# Fitting an antibody to a Moritella methyltransferase

An arginine projects from a helix of the putative methylated DNA-protein cysteine methyltransferase of Moritella, meeting an aspartate from each chain of the starting antibody Fv. All structures and binding effects described here are computed, not measured.

Target: MNNFDLQVFALVYQVPEGKVATYGDIAKLAGMPSHARQVGKVLSRLPADSKLPWYRIVNSQGKISLQGSRGDYQRQQLAAEGIPLSVHCTISLKTYRM

Starting Fv: VH: QVQLQQSGPRLVRPSQTLSLTCAISGDSVSNGLYAWSWIRQSPSRGLEWLGRTFYDEGWYNDYAVSVKSRITVNPDTSRNQFTLQLNSVTPEDTALYYCARGPREVGPGEDYFDYWGQGTLVTVSS VL: QSALTQPASVSGSPGQSITISCTGTSSDVEDLDYVSWYQQHPDKAPKVLLYEVSKRASGVSSRFSGSKSGNTASLTISGLQAEDQADYHCSSDDSNARTVFGGGTKLTVL

Structure prediction before any mutation:
């Protein structure tokens, strides 16, 4: 596990309940603004029931791009935090981005 | 309708700088949903991604390790274009050069190129 | 040496199905969940066919499909047609989120 991975975990942990960040937001805060894909890979290796709020990280369009049960879990967790999806299945980054 | 139109010289001497331009229509180089890349192709190495530029509350670059010491990719918002500069070229830099657009944050890191320029064959020779 | 290995060539007859493989050959490219595929006709730029292993790009025929198993992704072309004769490239990222292309496969339609 490298320094970038640890920074990603620390930064994701700091995303407040009821707010989201993008993969690019986390990459930029970690000092590696070109590494949005790597943030996604780091978080995808976490167990789905991890205590780290990986589900608060969405893409730059405000969409949940994860497929299958991880995507369903992410939607459920965000809904439980009061973050609605629009009729086009997007989250308002204007409203909910930290 | 997005189109990428390339321009630049087709012959460059060894040790000089290769410079190419990619003009964008139907989108903005500052559109933060996309990154703007240069990719080259040669018979010996196939397709080779060189680098990209993108806007996300400021401009950022990412470059292939093989060319990182010699490459610069610059946006030009006033002309809605981006450029490639590759310094200190050798005959091994002879290739067909493409510019391309790709989504920047497609889920956990999907990176593909949906629009490409027409290609510019650049020969590096004395 | 590319971190993604493709066969140099494959061939098939009209109406047949063919499959082109793309294998990750280093620890930097073992996860192929986000492979994309490109078709390139002579003297043309590549055109994206598939992304995220199996998702078809807009306007791409359902004759093109993708899958993966372990560290090998596959592009399958069913109902082979003469215009499918082209070069095919796979792409993924390495562990540093930089784009890597396979060496390419020339498909000949006999």
């Amino acid at each position: 596990m490298n320094n970038f991975d640890l920074q990603v975990f620390a930064l994701v942990y700091q995303v407040p309940e009821g707010k989201v960040a993008t993969y690019g937001d986390i990459a930029k805060l970690a000092g590696m603004p070109s590494h949005a894909r790597q943030v996604g890979k780091v978080l995808s290796r976490l167990p789905a029931d991890s205590k780290l709020p990986w589900y608060r990280i969405v893409n730059s369009q405000g969409k949940i791009s994860l497929q299958g049960s991880r995507g369903d879990y992410q939607r459920q967790q965000l809904a439980a935090e009061g973050i609605p999806l629009s009729v086009h299945c997007t989250i308002s980054l204007k409203t909910y981005r930290m | 309708q997005v189109q990428l139109q390339q321009s630049g010289p087709r012959l460059v001497r060894p040790s000089q700088t290769l410079s190419l331009t990619c003009a964008i229509s139907g989108d903005s180089v500052s559109n933060g949903l996309y990154a703007w890349s240069w990719i080259r192709q040669s018979p010996s190495r196939g397709l080779e991604w060189l680098g990209r530029t993108f806007y996300d509350e400021g401009w950022y670059n990412d470059y292939a390790v093989s060319v990182k010491s010699r490459i610069t990719v610059n946006p030009d918002t006033s002309r809605n274009q981006f450029t490639l500069q590759l310094n200190s070229v050798t005959p091994e830099d002879t290739a067909l050069y493409y510019c391309a657009r790709g989504p920047r944050e497609v889920g956990p890191g999907e990176d593909y190129f949906d629009y490409w320029g027409q290609g510019t064959l650049v020969t590096v020779s004395s | 040496q590319s971190a993604l290995t493709q066969p140099a060539s494959v061939s098939g007859s009209p109406g047949q199905s063919i499959t082109i493989s793309c294998t990750g050959t280093s620890s930097d490219v073992e996860d192929l969940d986000y492979v994309s595929w490109y078709q390139q006709h002579p003297d043309k730029a590549p055109k994206v066919l598939l992304y995220e292993v199996s998702k078809r790009a807009s306007g791409v025929s359902s004759r093109f499909s993708g899958s993966k198993s372990g560290n090998t992704a596959s592009l399958t072309i069913s109902g082979l047609q003469a215009e499918d004769q082209a070069d095919y490239h796979c792409s993924s990222d390495d562990s540093n989120a930089r784009t890597v292309f396979g060496g390419g496969t020339k498909l000949t339609v006999l």

Numbering is sequential along each chain, with no antibody scheme. Binder residues are marked heavy or light, and unmarked residues are the target's. Each variant is built on and compared with the parent, the best design so far.

## The heavy loops around P33, S34 and R37

The first variant combines heavy Y60F, R104K and P108E. In the parent, the tyrosine rests on target P33, the arginine grazes G24, and the proline lies against G40 and L66. The predicted outcome is a loss of affinity. No reliable pose emerges, so contacts cannot explain it, and the parent stays.

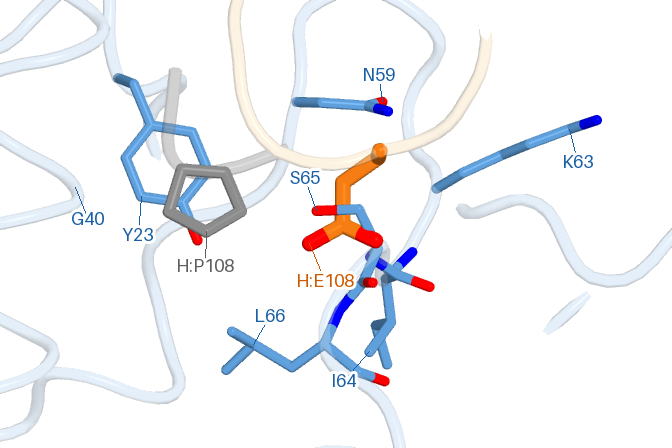
Heavy P108E is overlaid on the parent's pose near target Y23, G40 and L66, with the old side chain gray, the new one orange and target residues blue. Each close-up shows one of several predicted models, with close polar atoms joined by dashes; only those that persist from model to model count as bonds in the text.

Heavy R52Y and G102R replace an arginine that brushes target S34 and a glycine with no steady contact. Predicted binding moves sharply upward, and this variant becomes the parent. The tyrosine hydrogen-bonds to S34, while heavy D56 gains a salt bridge to target R97. These bonds may outweigh placing the new arginine near the like charge of R37, but neither edit can be credited alone.

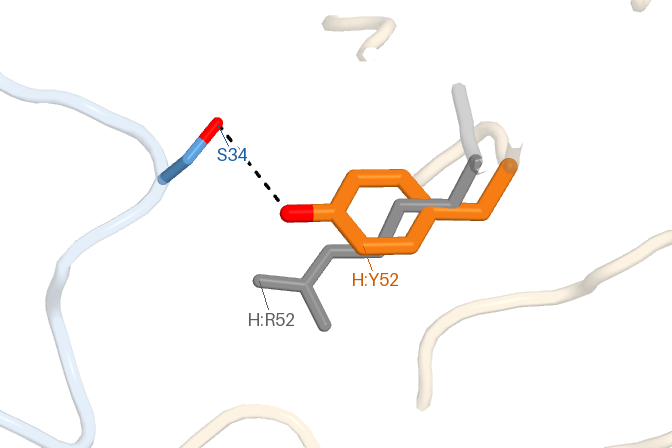
Heavy R52Y is shown beside target S34.

Next come heavy G32T, A35E and Y52R. The glycine's backbone bonds to target S60, the alanine has no steady partner, and the tyrosine bonds to S34. One would expect this variant to bind more tightly than the parent, and all three edits carry forward. The threonine hydrogen-bonds to S60, the glutamate forms a salt bridge with R37, and heavy D62 picks up target S34. The added acid plausibly offsets heavy R102 and the restored heavy R52, both near target R37.

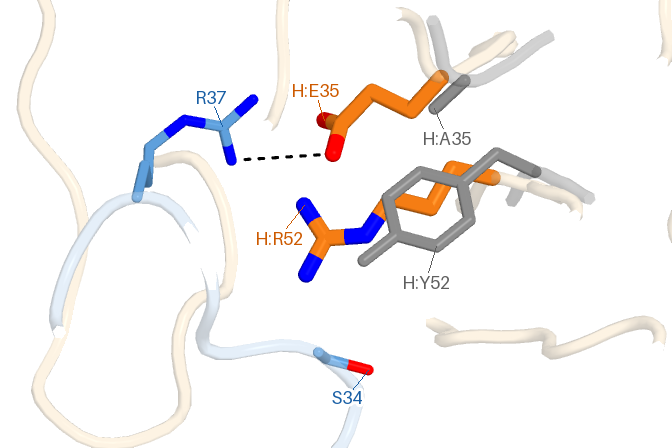
Heavy Y52R and A35E appear with target S34 and R37.

Heavy R104Y accompanies light D31E and Y34N. The arginine shares a backbone-to-backbone hydrogen bond with target R37, the aspartate makes no steady contact, and the light-chain tyrosine leans on K41. Incorporating these edits is predicted to reduce affinity greatly, so they are dropped. Heavy Y104 now touches target A36 and bonds to the P33 backbone, while neither new light-chain residue holds a contact. Losing the R37 bond and the K41 packing may both matter.

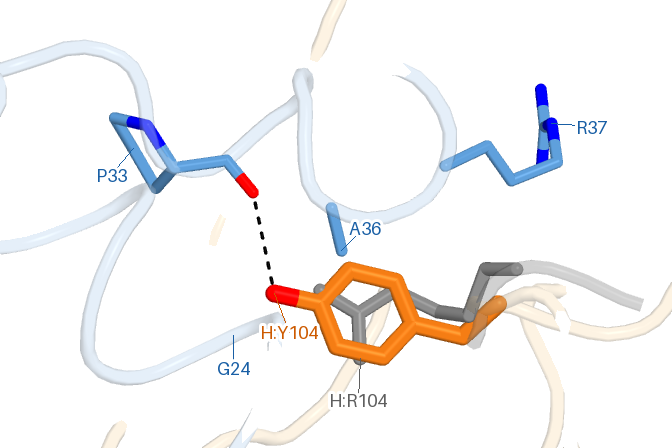
Heavy R104Y is shown among target G24, P33, A36 and R37.

## The CDR-H3 tip and the K28 edge

Heavy G58E, G107R and P108Q change three largely idle positions, of which only heavy G107 even skims the target, at S65. The predicted outcome is a gain of affinity, making this the new parent. Heavy R107 lies against target Y23, G40, L43 and L66 and hydrogen-bonds to S44 and the L43 backbone, though it nears positive R70. Heavy Q108 touches target L66 and bonds to the Q67 backbone, while heavy E58 finds no steady partner. Filling this partly nonpolar pocket is the likely benefit.

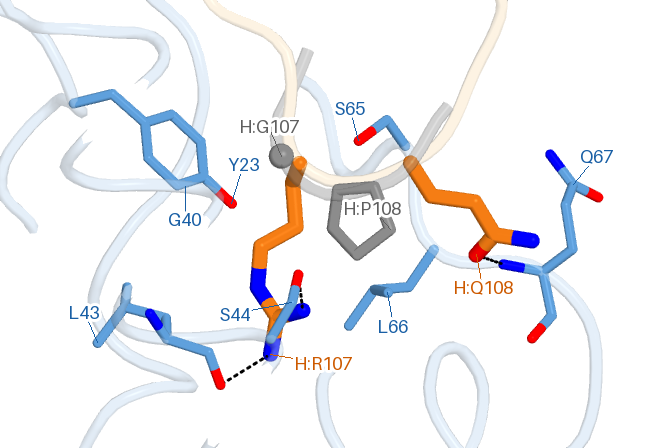
Heavy G107R and P108Q appear with target Y23, L43, S44, L66 and Q67.

Heavy D56S and R104L come with light Y34H. The aspartate forms salt bridges with target K28 and R97, the arginine holds the R37 backbone, and the tyrosine touches K41. Computed binding heads downward, and the parent stands. The serine hydrogen-bonds to K28 but cannot form salt bridges, and the leucine loses the backbone bond. Since the histidine still touches K41, the heavy edits seem the likelier cause.

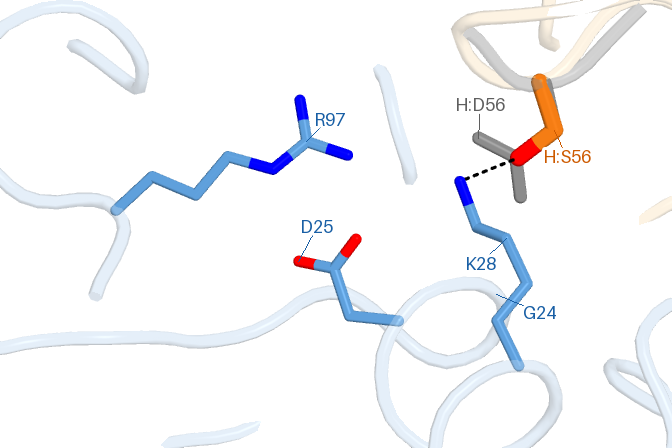
Heavy D56S is shown near target D25, K28 and R97.

Heavy P103R and E105D both fall in CDR-H3. The proline's backbone bonds to target R37, and the glutamate nestles against Y23, N59 and S60, hydrogen-bonding to G24 and S60. This variant would be expected to bind far more weakly and is set aside. The new arginine keeps the R37 bond, but the aspartate retains only N59 and S60. One methylene shorter, it probably cannot span the gap to Y23 and the G24 backbone.

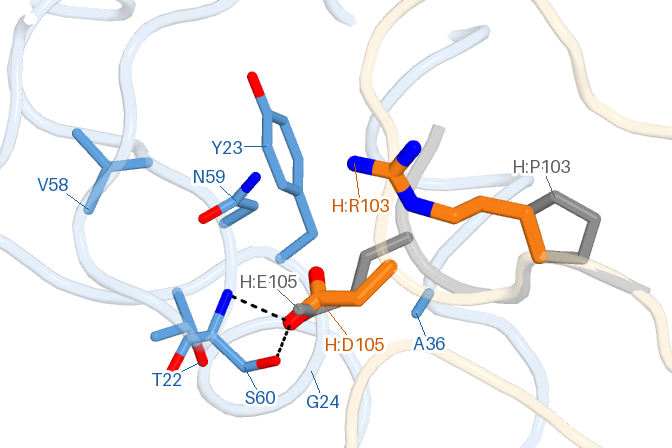
Heavy E105D and P103R appear with target Y23, G24, N59 and S60.

Heavy F54Y, E57A and V106K replace a phenylalanine resting on target S34, a glutamate paired with K28 and R97, and a valine grazing R37 and G40. Incorporating them cuts modelled affinity steeply, and none is kept. The tyrosine gains hydrogen bonds to P33 and S34, and the lysine contacts G40 and S65. However, the glutamate's salt bridges vanish and heavy R107 lets go of target S44, losses that apparently outweigh the additions.

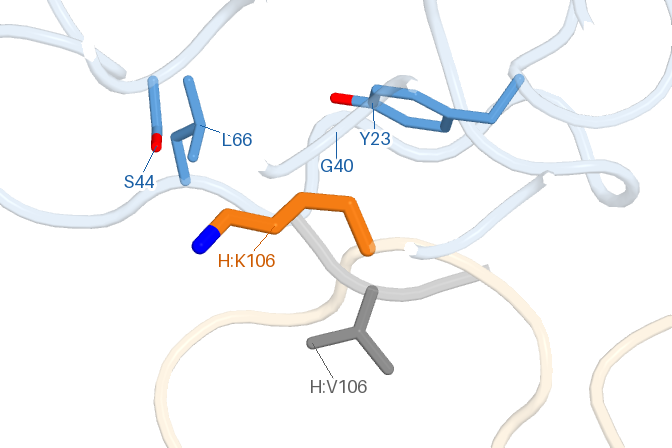
Heavy V106K is shown with target Y23, G40, S44 and L66.

Heavy P103I, R107M and Q108E alter the proline bonded to target R37, the arginine in the pocket and the glutamine on L66 and Q67. The predicted outcome is essentially unchanged affinity, so the parent remains. The isoleucine keeps the R37 bond, the methionine fills the pocket out to W54, and the glutamate pairs with R70. Packing and a new salt bridge may compensate for the lost hydrogen bonds, suggesting that the pocket does not require a positive charge.

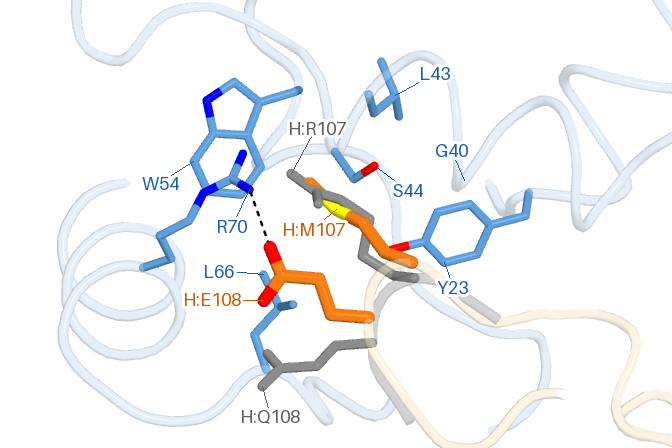
Heavy R107M and Q108E appear with target Y23, L43, W54, L66 and R70.

## The acids facing R37 and S60

Heavy E35Q, E57A and R107W replace the glutamate paired with target R37, the glutamate paired with K28 and R97, and the pocket arginine. Predicted binding turns sharply downward, leaving the parent in place. The tryptophan packs into the pocket, but both glutamates' salt bridges disappear, as does the bond from heavy P103 to target R37. Lost charge pairing is a likely cause, so the tryptophan cannot be judged separately.

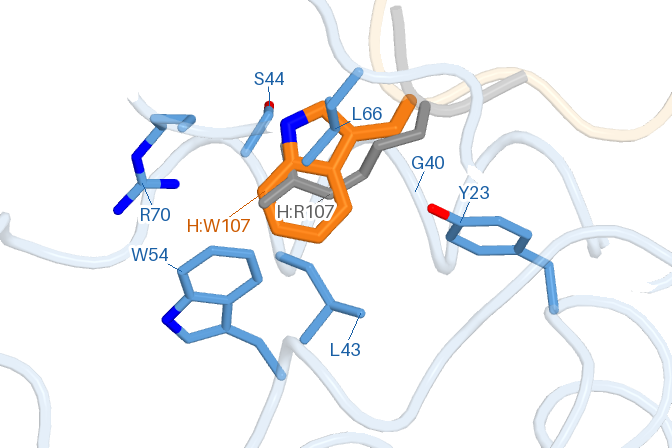
Heavy R107W is shown among target Y23, L43, S44, W54 and L66.

Heavy E35A and R104K change two partners of target R37, one through a salt bridge and one through the backbone. One would expect weaker binding than the parent's, and the edits are discarded. The lysine preserves the backbone bond, whereas the alanine makes no steady contact. That points to the missing salt bridge, although the lysine may contribute.

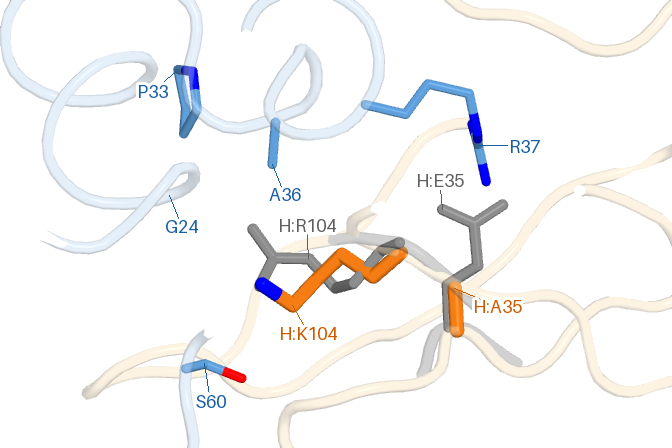
Heavy R104K and E35A appear with target P33, A36 and R37.

Heavy E105G is paired with light D93N. The glutamate spans target G24 and S60, while the aspartate only brushes R37, Q38 and K41. Incorporating the pair is predicted to lower affinity greatly, so the parent stays. The glycine keeps just glancing contacts, and heavy R104 and R107 each lose a backbone bond to the target. The asparagine remains marginal, which suggests that the glutamate helps seat the whole loop.

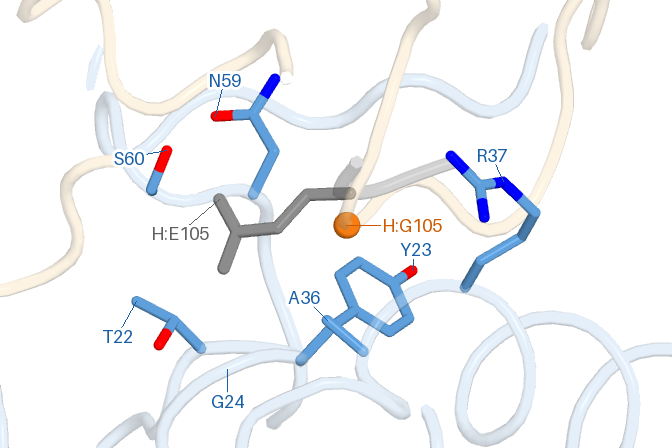
Heavy E105G is shown with target Y23, G24, N59 and S60.

Heavy D56Y, E105L and D111W replace three acids, which respectively engage target K28 and R97, G24 and S60, and R37. The predicted outcome is a large loss of affinity, and the variant is dropped. Its pose is too uncertain for contacts to be read, though removing three negative charges plausibly suits this basic surface poorly.

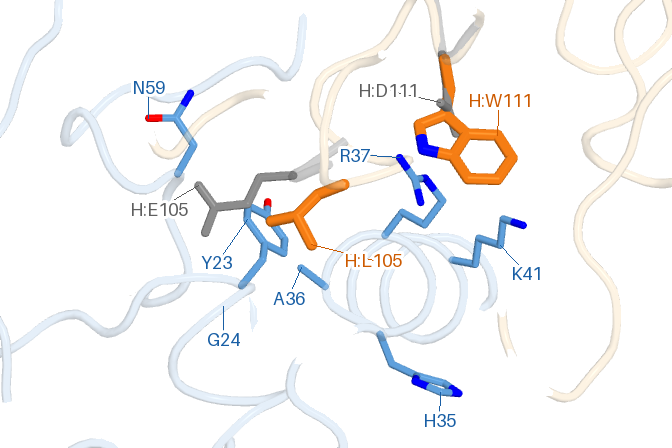
Heavy E105L and D111W are overlaid on the parent's pose near target Y23, G24, R37 and K41.

Heavy E35V and D111A replace two acids that both form salt bridges with target R37. Computed binding falls steeply, and the parent is retained. The valine has no steady contact, and the alanine offers only a backbone bond to R37. Light D93 gains a salt bridge to that arginine, but this seems too little to replace the two lost.

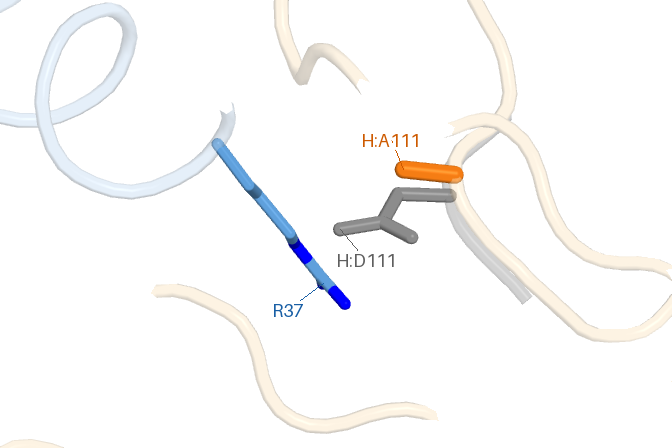
Heavy D111A is shown beside target R37.

## The surfaces at L66 and P33

Heavy R104K and Q108P change the arginine on the target R37 backbone and the glutamine on L66 and Q67. This variant would be expected to bind more weakly and is not kept. Both hydrogen bonds go, although the proline rests against S65 and Q67. Heavy E105 and R107 also lose their packing on target Y23, so the rigid proline may be reshaping the loop.

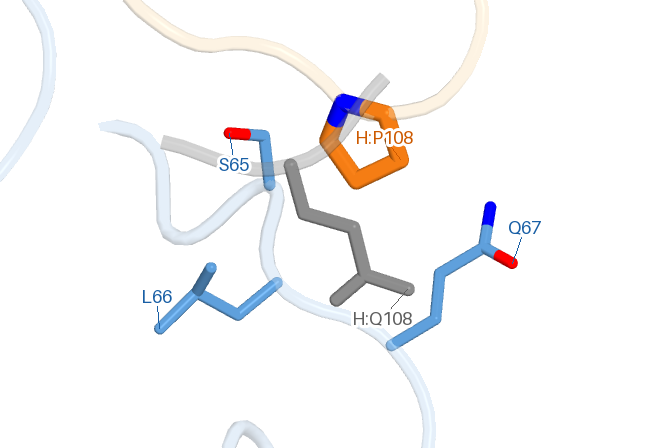
Heavy Q108P appears with target S65, L66 and Q67.

Heavy Y60G and R107S come with light D31H. The tyrosine lies on target K28 and P33, the arginine fills the pocket, and the aspartate has no steady contact. Incorporating these edits reduces predicted affinity, and the parent holds. The glycine and histidine find no steady partner, and the serine reaches only G40. The two smaller heavy-chain residues probably leave useful surface uncovered.

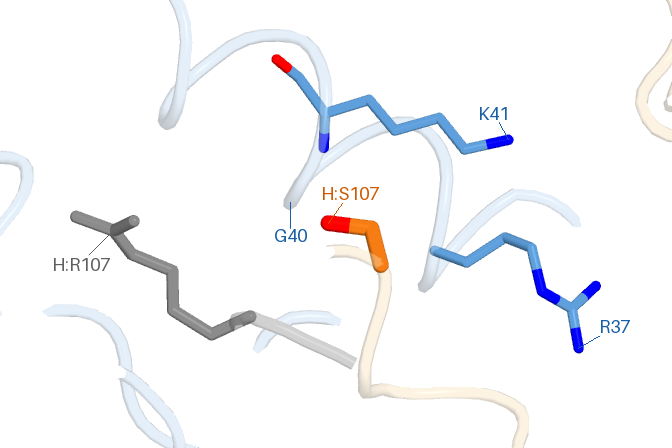
Heavy R107S is shown near target R37, G40 and K41, with the parent overlaid on the variant's pose.

## What the target wants

The best design overall carries heavy G32T, A35E, G58E, G102R, G107R and P108Q. It is predicted to bind far better than the start, with a confidently modelled interface.

Final Fv: VH: QVQLQQSGPRLVRPSQTLSLTCAISGDSVSNTLYEWSWIRQSPSRGLEWLGRTFYDEEWYNDYAVSVKSRITVNPDTSRNQFTLQLNSVTPEDTALYYCARRPREVRQGEDYFDYWGQGTLVTVSS VL: QSALTQPASVSGSPGQSITISCTGTSSDVEDLDYVSWYQQHPDKAPKVLLYEVSKRASGVSSRFSGSKSGNTASLTISGLQAEDQADYHCSSDDSNARTVFGGGTKLTVL

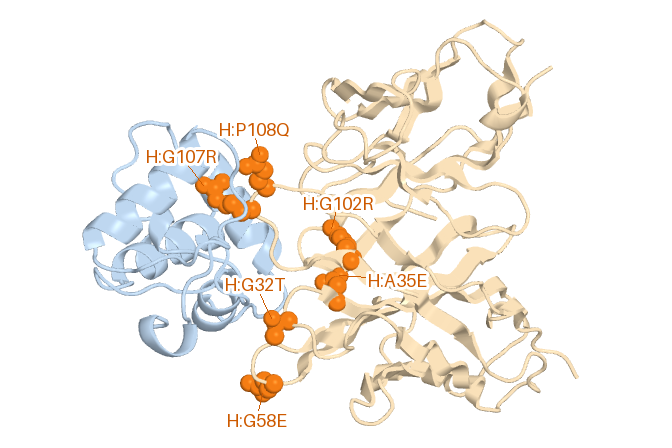
The whole final complex shows the target in pale blue and the binder in pale orange, with side chains that differ from the start as orange spheres.

The predictions favor a heavy-chain interface that meets positive charges with acids: heavy E35 and D111 at target R37, and heavy D56 and E57 at target K28 and R97. At heavy 105 they favor glutamate, long enough to link target G24 and S60.

The pocket lined by Y23, L43 and L66 appears to suit a long side chain at heavy 107, either arginine with glutamine at heavy 108 or, about equally, methionine with glutamate. Heavy T32 at target S60, heavy R104 on the target R37 backbone, and the rings of heavy F54, heavy Y60 and light Y34 support the site.

The predictions disfavor neutralizing those acids, shortening heavy 105, or placing a small residue at heavy 107 or proline at heavy 108. Every variant that replaces heavy R104 also fares worse. Because the edits come in groups, each of these preferences remains an inference.